# Design review: a nanobody against a pyridoxamine 5'-phosphate oxidase domain protein

The target was the pyridoxamine 5'-phosphate oxidase N-terminal domain-containing protein from Actinomycetes.

Target sequence: MNGEQLSAVARAVIDANFYLTLGTVDETGAPWVSPVYFVTADYRAFYWASKADTRHSRNLATRPDLSIVIFDSRVAVYQGRAVYLTAIGEELTGPDLDAGIDVYNGPAAARGVSALERADVVAPAAYRLYRARAVQHYTLDPDGHDLRVPFQP

Starting nanobody, numbered sequentially: QVQLVETGGGLVQAGGSLRLSCAASGNFSGIQSMGWFRQAPGKQRELVAAITTDGDTNYADSVKGRFTISRDNTKGSVYLQMNSLKPEDTAVYYCAASVFKRLPPFNRYWGRGTQVTVSS

Predicted structure:
């Protein structure tokens, strides 16, 4: 499988899934995993909404380095595919928030998901909008080795 | 399920006032916020005002100082007092409620809308 074929398969994994799992780390180095509903338009920036006081949001506020996995857990055994990311996460504010809301809402109607309004994700609301910018993308080795291989989205 | 019914719309002269009411029915104990949106012909629907269960409010810049949102937590009702109305406030006004969900974090329910017409 060549690099473009690998990237196309990885993009299909991303497109087929509504949730990603965040890996965050607290101040003691303890790991925490959190599934979130996400949107991406370009496979490089990934957006989700969460309460600012939930543990993964608190972890992210002080330790922005994230790990992310996207996979379909319902496929047949041995047919699993996954996309892994290293990423930098942040809460969005200002113009970045407005742009992020537009991205987040892009697929909302088609997915039957309520569109965000700005008021939903700024104080005094409990929720915020977050973005992970991917540093590196990986998928599983198509040749059956138990390895993550880097790919270009 | 949450159902929302708006009342209080109508025709009013510029400079006048109206009070919109919205009653929630069904299982509204999970509501996090309620608010009002409006849509004028040919325009996108826009937020007018919102209020959380803790009483915190947010207003569109175009209505600040003229409109006041309030809530009766015991009845699941929300109210919009609209003062100093202008012709540009003419729109269908929709009540909305956001209910706690896990993934995604919430869902929004909409009322059927009530027409507000401000004549010059």

All structures and outcomes were computed by comparing predicted complexes, and none was measured.

## 1. D56T and P105G

D56T in CDR2 and P105G in CDR3 reduced predicted target engagement relative to the starting design. Binder Asp56 had rested on target Pro124, while Pro105 lay against target Ala49 and Tyr127, its backbone hydrogen-bonded to the latter. The mutant could not be placed reliably, perhaps because glycine loosened the loop.

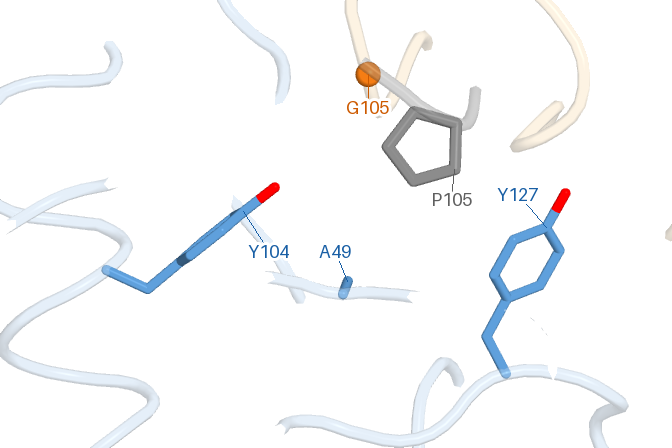
P105G overlaid on the earlier pose, with the old side chain gray, the new residue orange, and target Ala49, Tyr104 and Tyr127 blue. These views use one predicted model apiece and draw its polar contacts as dashes; the text goes by what most predictions agree on, which may be fewer bonds.

## 2. P105A and R108K

Against the working design, still the original, P105A with R108K in CDR3 likely lost on predicted binding. Binder Arg108 had hydrogen-bonded to target Ser114 and Ala115 and formed a salt bridge with Asp120. Without a dependable pose, neither change could be singled out.

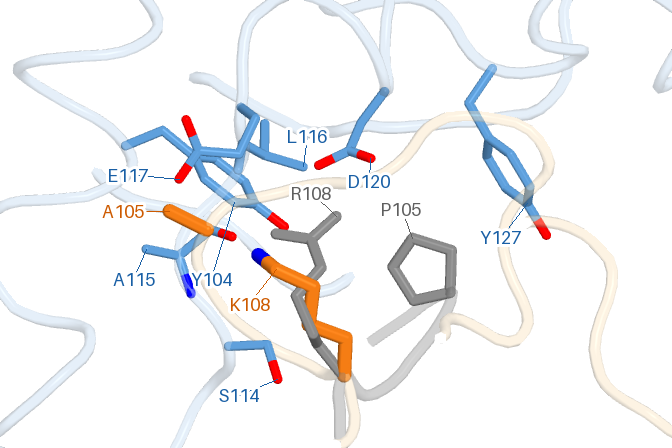
P105A and R108K overlaid on the earlier pose, near target Ser114, Asp120 and Tyr127.

## 3. P105V and R108K

The mutant combining P105V and R108K was the weaker predicted binder. Valine kept position 105 nonpolar and lysine kept position 108 positive, yet no convincing pose emerged. Proline's rigidity, arginine's hydrogen bonding or both may have mattered in this background.

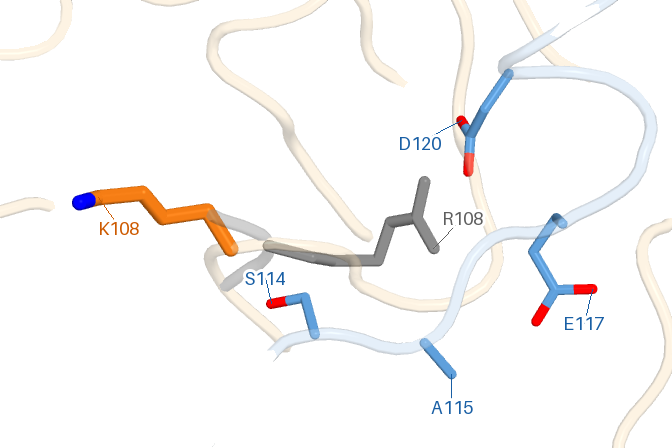
R108K overlaid on the earlier pose, beside target Ser114, Glu117 and Asp120.

## 4. F106K and N107Q

Introducing F106K and N107Q into CDR3 lowered predicted affinity. Binder Phe106 had nestled against target Leu116, Asp120 and Tyr127, and Asn107 had hydrogen-bonded to target Ser114. The new placement was uncertain, but a charged lysine plausibly suited this partly hydrophobic patch poorly.

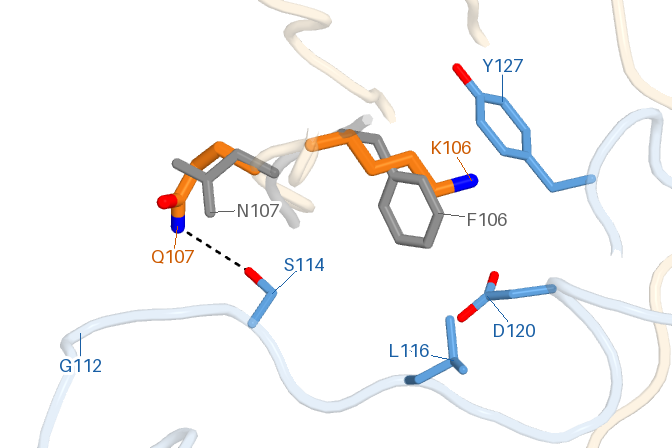
F106K and N107Q with target Ser114, Leu116, Asp120 and Tyr127.

## 5. Q32D, L103F and N107Q

Q32D in CDR1, with L103F and N107Q in CDR3, favored modelled binding, and this mutant became the working design. Binder Phe103 kept leucine's contact with target Tyr19 and traded Val36 for Pro35, a surface that may suit a flat ring. Gln107 only grazed target Ser114, and position 32 had no stable contact before or after. The credit could not be divided.

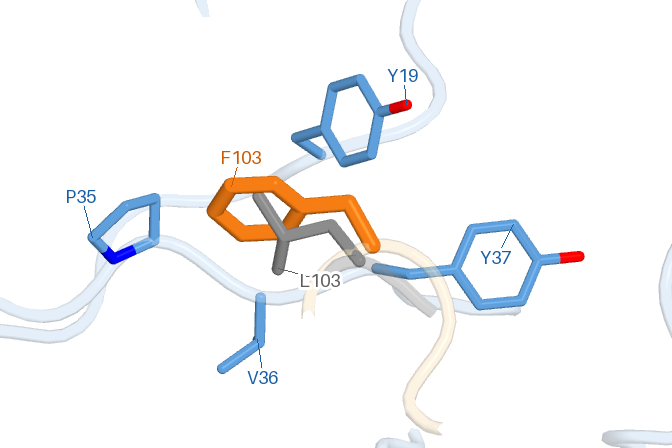
L103F with target Tyr19, Pro35, Val36 and Tyr37.

## 6. F103L and R108G

F103L with R108G sharply reduced predicted engagement and left no reliable pose. The binder gave up both its ring against target Tyr19 and Pro35 and its salt bridge to Asp120. Since the original had docked with Leu103, glycine was the likelier cause.

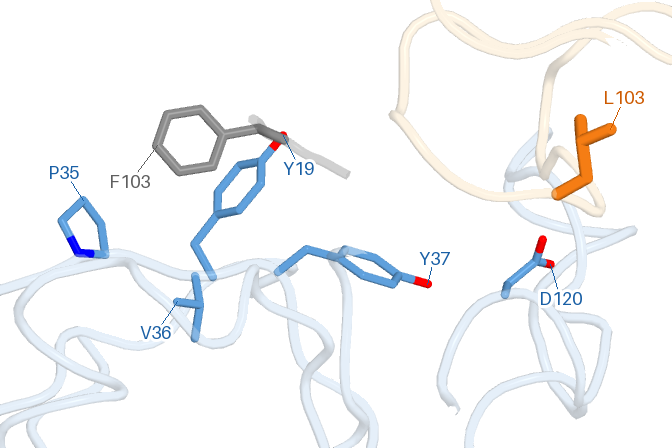
F103L overlaid on the earlier pose, near target Tyr19, Pro35 and Tyr37.

## 7. F103L and P105A

F103L with P105A likely tied with the working design on predicted binding and was not kept. The pose shifted: binder Leu103 still met target Tyr19 and Pro35 and added a backbone hydrogen bond with Tyr37. Ala105 took over binder Pro104's contacts with target Tyr37 and Val113, while Phe100 reached target Ala49 and Leu116. This rearrangement may have compensated for the smaller side chains.

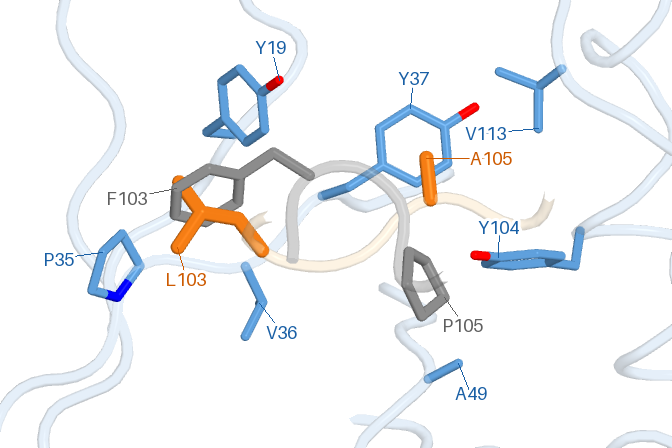
F103L and P105A with target Tyr19, Pro35, Tyr37 and Val113.

## 8. S33V and F106M

The mutant with S33V in CDR1 and F106M was the stronger predicted binder and was carried forward. Binder Phe106 had touched target Ser114, Leu116 and Asp120, whereas Met106 touched Ser114 and Tyr127. Position 33 still had no lasting contact, but its neighbor Asp32 gained a salt bridge to target Lys51, and Phe100 reached target Ala125. Flexible methionine may have let the loops settle differently, although its effect was not isolated.

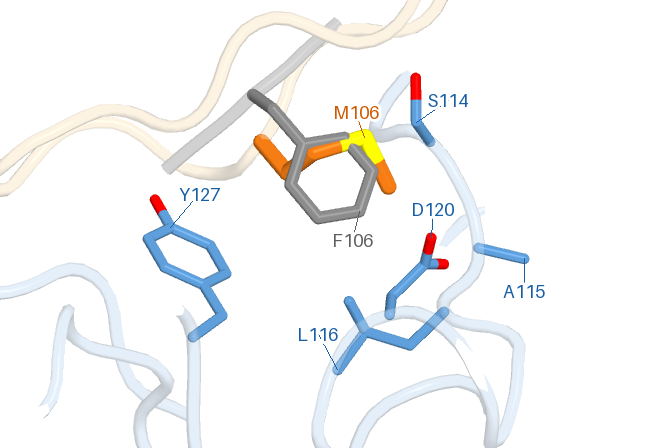
F106M with target Ser114, Leu116, Asp120 and Tyr127.

## 9. F100V and F103W

Introducing F100V and F103W into CDR3 greatly lowered predicted affinity. Binder Phe100 had covered target Ala125, Ala126 and Tyr127, but valine merely brushed Tyr127. The salt bridge to target Lys51 and binder Lys101's backbone hydrogen bond to Tyr127 also disappeared. Trp103 stayed on target Tyr19 and Pro35, though without the backbone bond to Tyr37, so the short valine seemed the more likely cause.

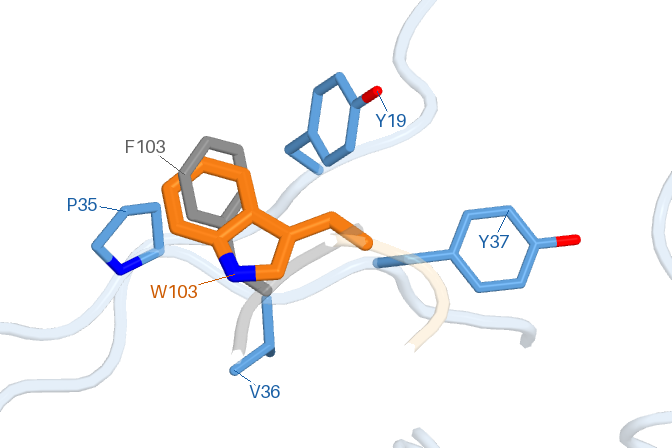
F103W with target Tyr19, Pro35, Val36 and Tyr37.

## 10. N58A and R108K

N58A in CDR2 with R108K favored computed binding, and both joined the working design. Binder Asn58 had skimmed target Ala119, whereas the small, nonpolar alanine settled against Pro124. Lys108 preserved the bonds to target Ser114 and Asp120 and exchanged the Ala115 hydrogen bond for contact with Glu117. Binder Ser98 also gained a hydrogen bond to Asp120. Lysine, earlier paired only with Pro105 changes, was evidently acceptable here.

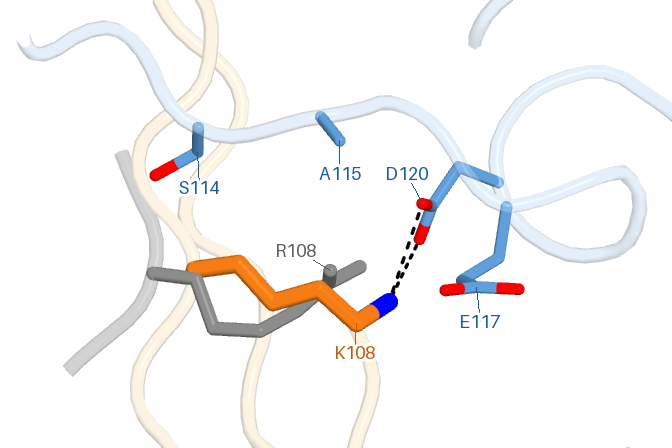
R108K with target Ser114, Ala115, Glu117 and Asp120.

## 11. T52S and M106F

T52S in CDR2 with M106F greatly reduced predicted engagement. Binder Ser52 retained threonine's contact with target Pro124. Phe106 kept target Leu116 and Asp120 but lost methionine's reach to Ser114 and Tyr127, and Phe100 came away from target Asp120 and Ala125. The rigid ring may have disturbed neighboring packing.

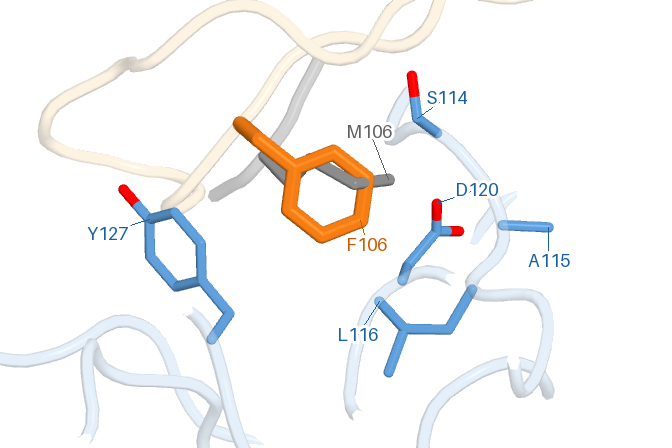
M106F with target Ser114, Leu116, Asp120 and Tyr127.

## 12. P104G and M106F

Against the working design, P104G with M106F in CDR3 likely lost on predicted binding. Binder Pro104 had made only glancing contacts, while glycine formed a backbone hydrogen bond to target Tyr104. Phe106 gained one with target Ser114 but left Tyr127. These bonds apparently did not offset binder Phe100's separation from target Asp120, Ala125 and Ala126.

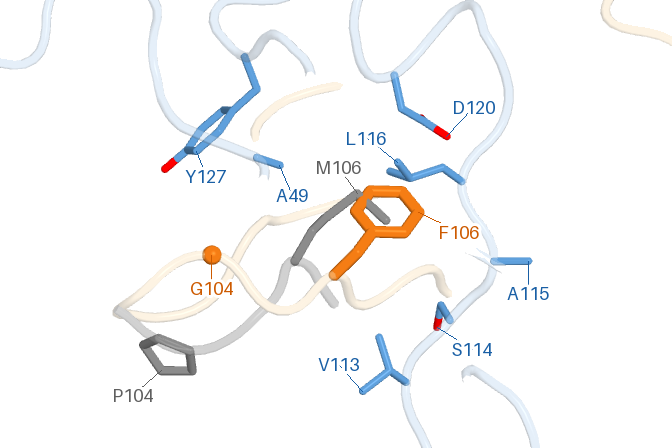
P104G and M106F with target Val113, Ser114, Leu116 and Tyr127.

## 13. F100L and P105R

The mutant carrying F100L and P105R was a far weaker predicted binder, with no trustworthy pose. Binder Phe100 had spanned target Lys51, Asp120 and Ala125 through Tyr127, while Pro105 now sat on target Tyr37 and Val113. Leucine may have underfilled the first site, and a long, charged arginine probably suited the second poorly.

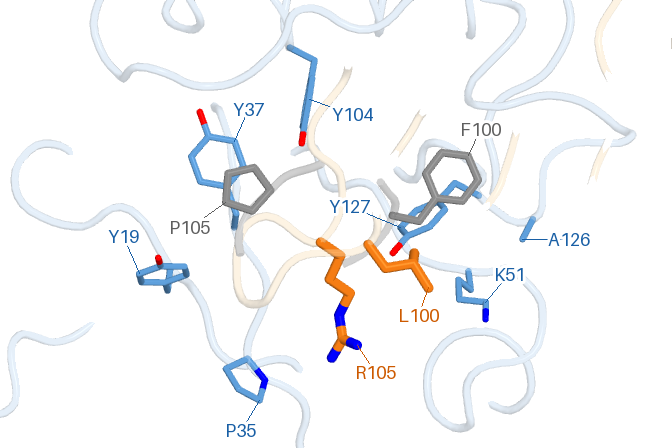
F100L and P105R with target Tyr37, Lys51, Ala126 and Tyr127.

## 14. D32R and P105I

Introducing D32R and P105I lowered expected affinity steeply. Binder Arg32 lost aspartate's light contact with target Lys51, consistent with repulsion between like charges. Ile105 retained target Tyr37 and Val113, but Phe100 lost target Lys51, Ala125 and Ala126. Either change could have displaced it.

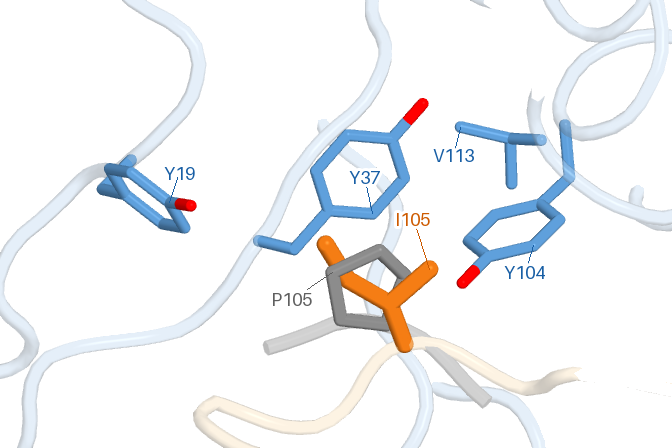
P105I with target Tyr19, Tyr37, Tyr104 and Val113.

## 15. D56W, T57I and F100L

D56W and T57I in CDR2, together with F100L, strongly disfavored modelled binding. Binder Asp56 had leaned on target Pro124, which Thr57 just reached. With no credible pose, crowding there could not be distinguished from loss of the Phe100 ring.

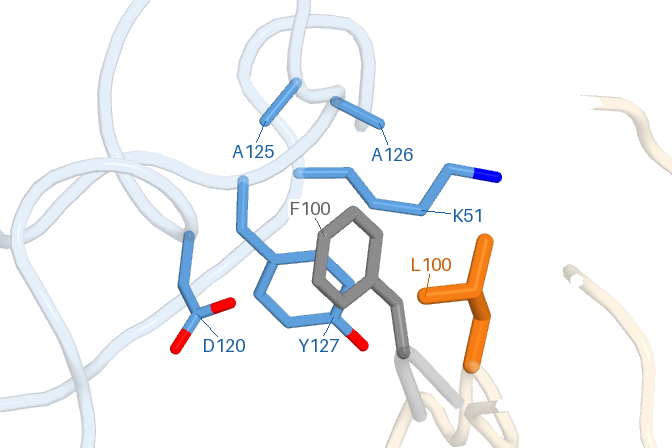
F100L with target Lys51, Asp120, Ala125 and Tyr127.

## 16. V33L and T52S

V33L with T52S improved predicted engagement, and both were kept. Binder Val33 had come to rest on target Ala125, and the longer leucine covered Pro124 as well, plausibly extending the nonpolar packing. Ser52 stayed on Pro124, although binder Asp56 left it. Serine's presence here suggested that M106F had been the liability in mutant 11.

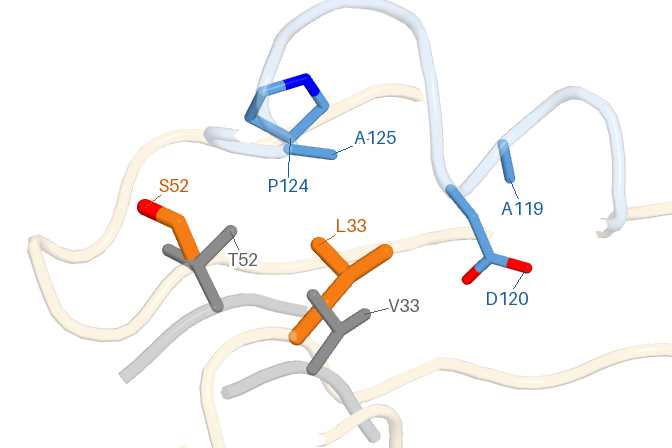
V33L and T52S with target Ala119, Asp120, Pro124 and Ala125.

## 17. R102P and M106F

R102P with M106F in CDR3 likely lost to the working design on predicted binding. Binder Pro102 gave up arginine's faint contact with target Pro35, while Phe106 kept methionine's partners. The cost seemed to lie elsewhere: although binder Pro105 gained target Ala49 and Tyr127, the salt bridge to Lys51 broke and Phe100 left target Asp120 and Ala125.

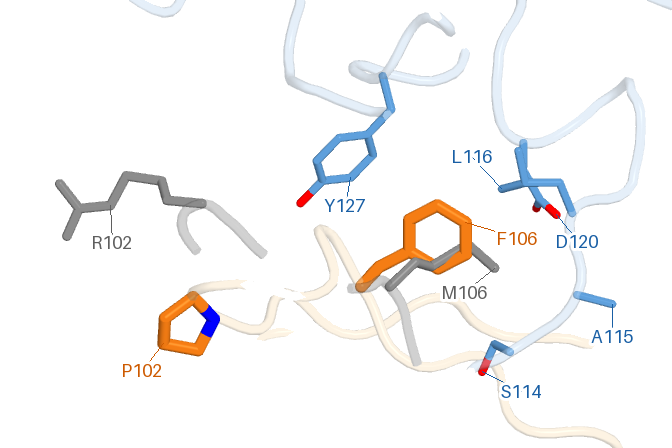
R102P and M106F with target Leu116, Asp120 and Tyr127.

## The best design and what the target wants

Mutant 16 was the best overall, with far better predicted binding than the start. It carried Q32D, S33L, T52S, N58A, L103F, F106M, N107Q and R108K.

Final sequence: QVQLVETGGGLVQAGGSLRLSCAASGNFSGIDLMGWFRQAPGKQRELVAAISTDGDTAYADSVKGRFTISRDNTKGSVYLQMNSLKPEDTAVYYCAASVFKRFPPMQKYWGRGTQVTVSS

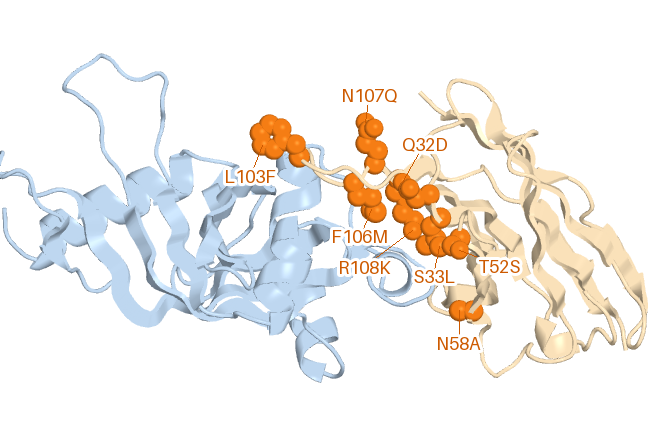
The final complex, with the target pale blue, the binder pale orange and side chains differing from the start as orange spheres.

Because changes always came in groups, preferences at single positions remained inferences. The predictions favored a hydrophobic CDR3, with Phe100 across target Ala125 to Tyr127, flexible Met106 against Leu116 and Tyr127, Phe103 on Tyr19 and Pro35, and compact Pro105 on Tyr37 and Val113. Leu103 with Ala105 was comparable in an earlier background. Beside this core, binder Leu33 and the small Ser52 and Ala58 surrounded target Pro124.

The predictions also favored complementary charges: binder Asp32 facing target Lys51, a positive residue at 108 facing target Asp120, and the unchanged framework Arg45 facing target Glu117.

They disfavored mutants with a smaller aliphatic residue at binder position 100, glycine at 104, 105 or 108, valine or isoleucine at 105, a positive charge at 32, 105 or 106, or phenylalanine restored at 106. The most consistent warning sign was Phe100 pulling away from target Ala125, even when new contacts formed elsewhere.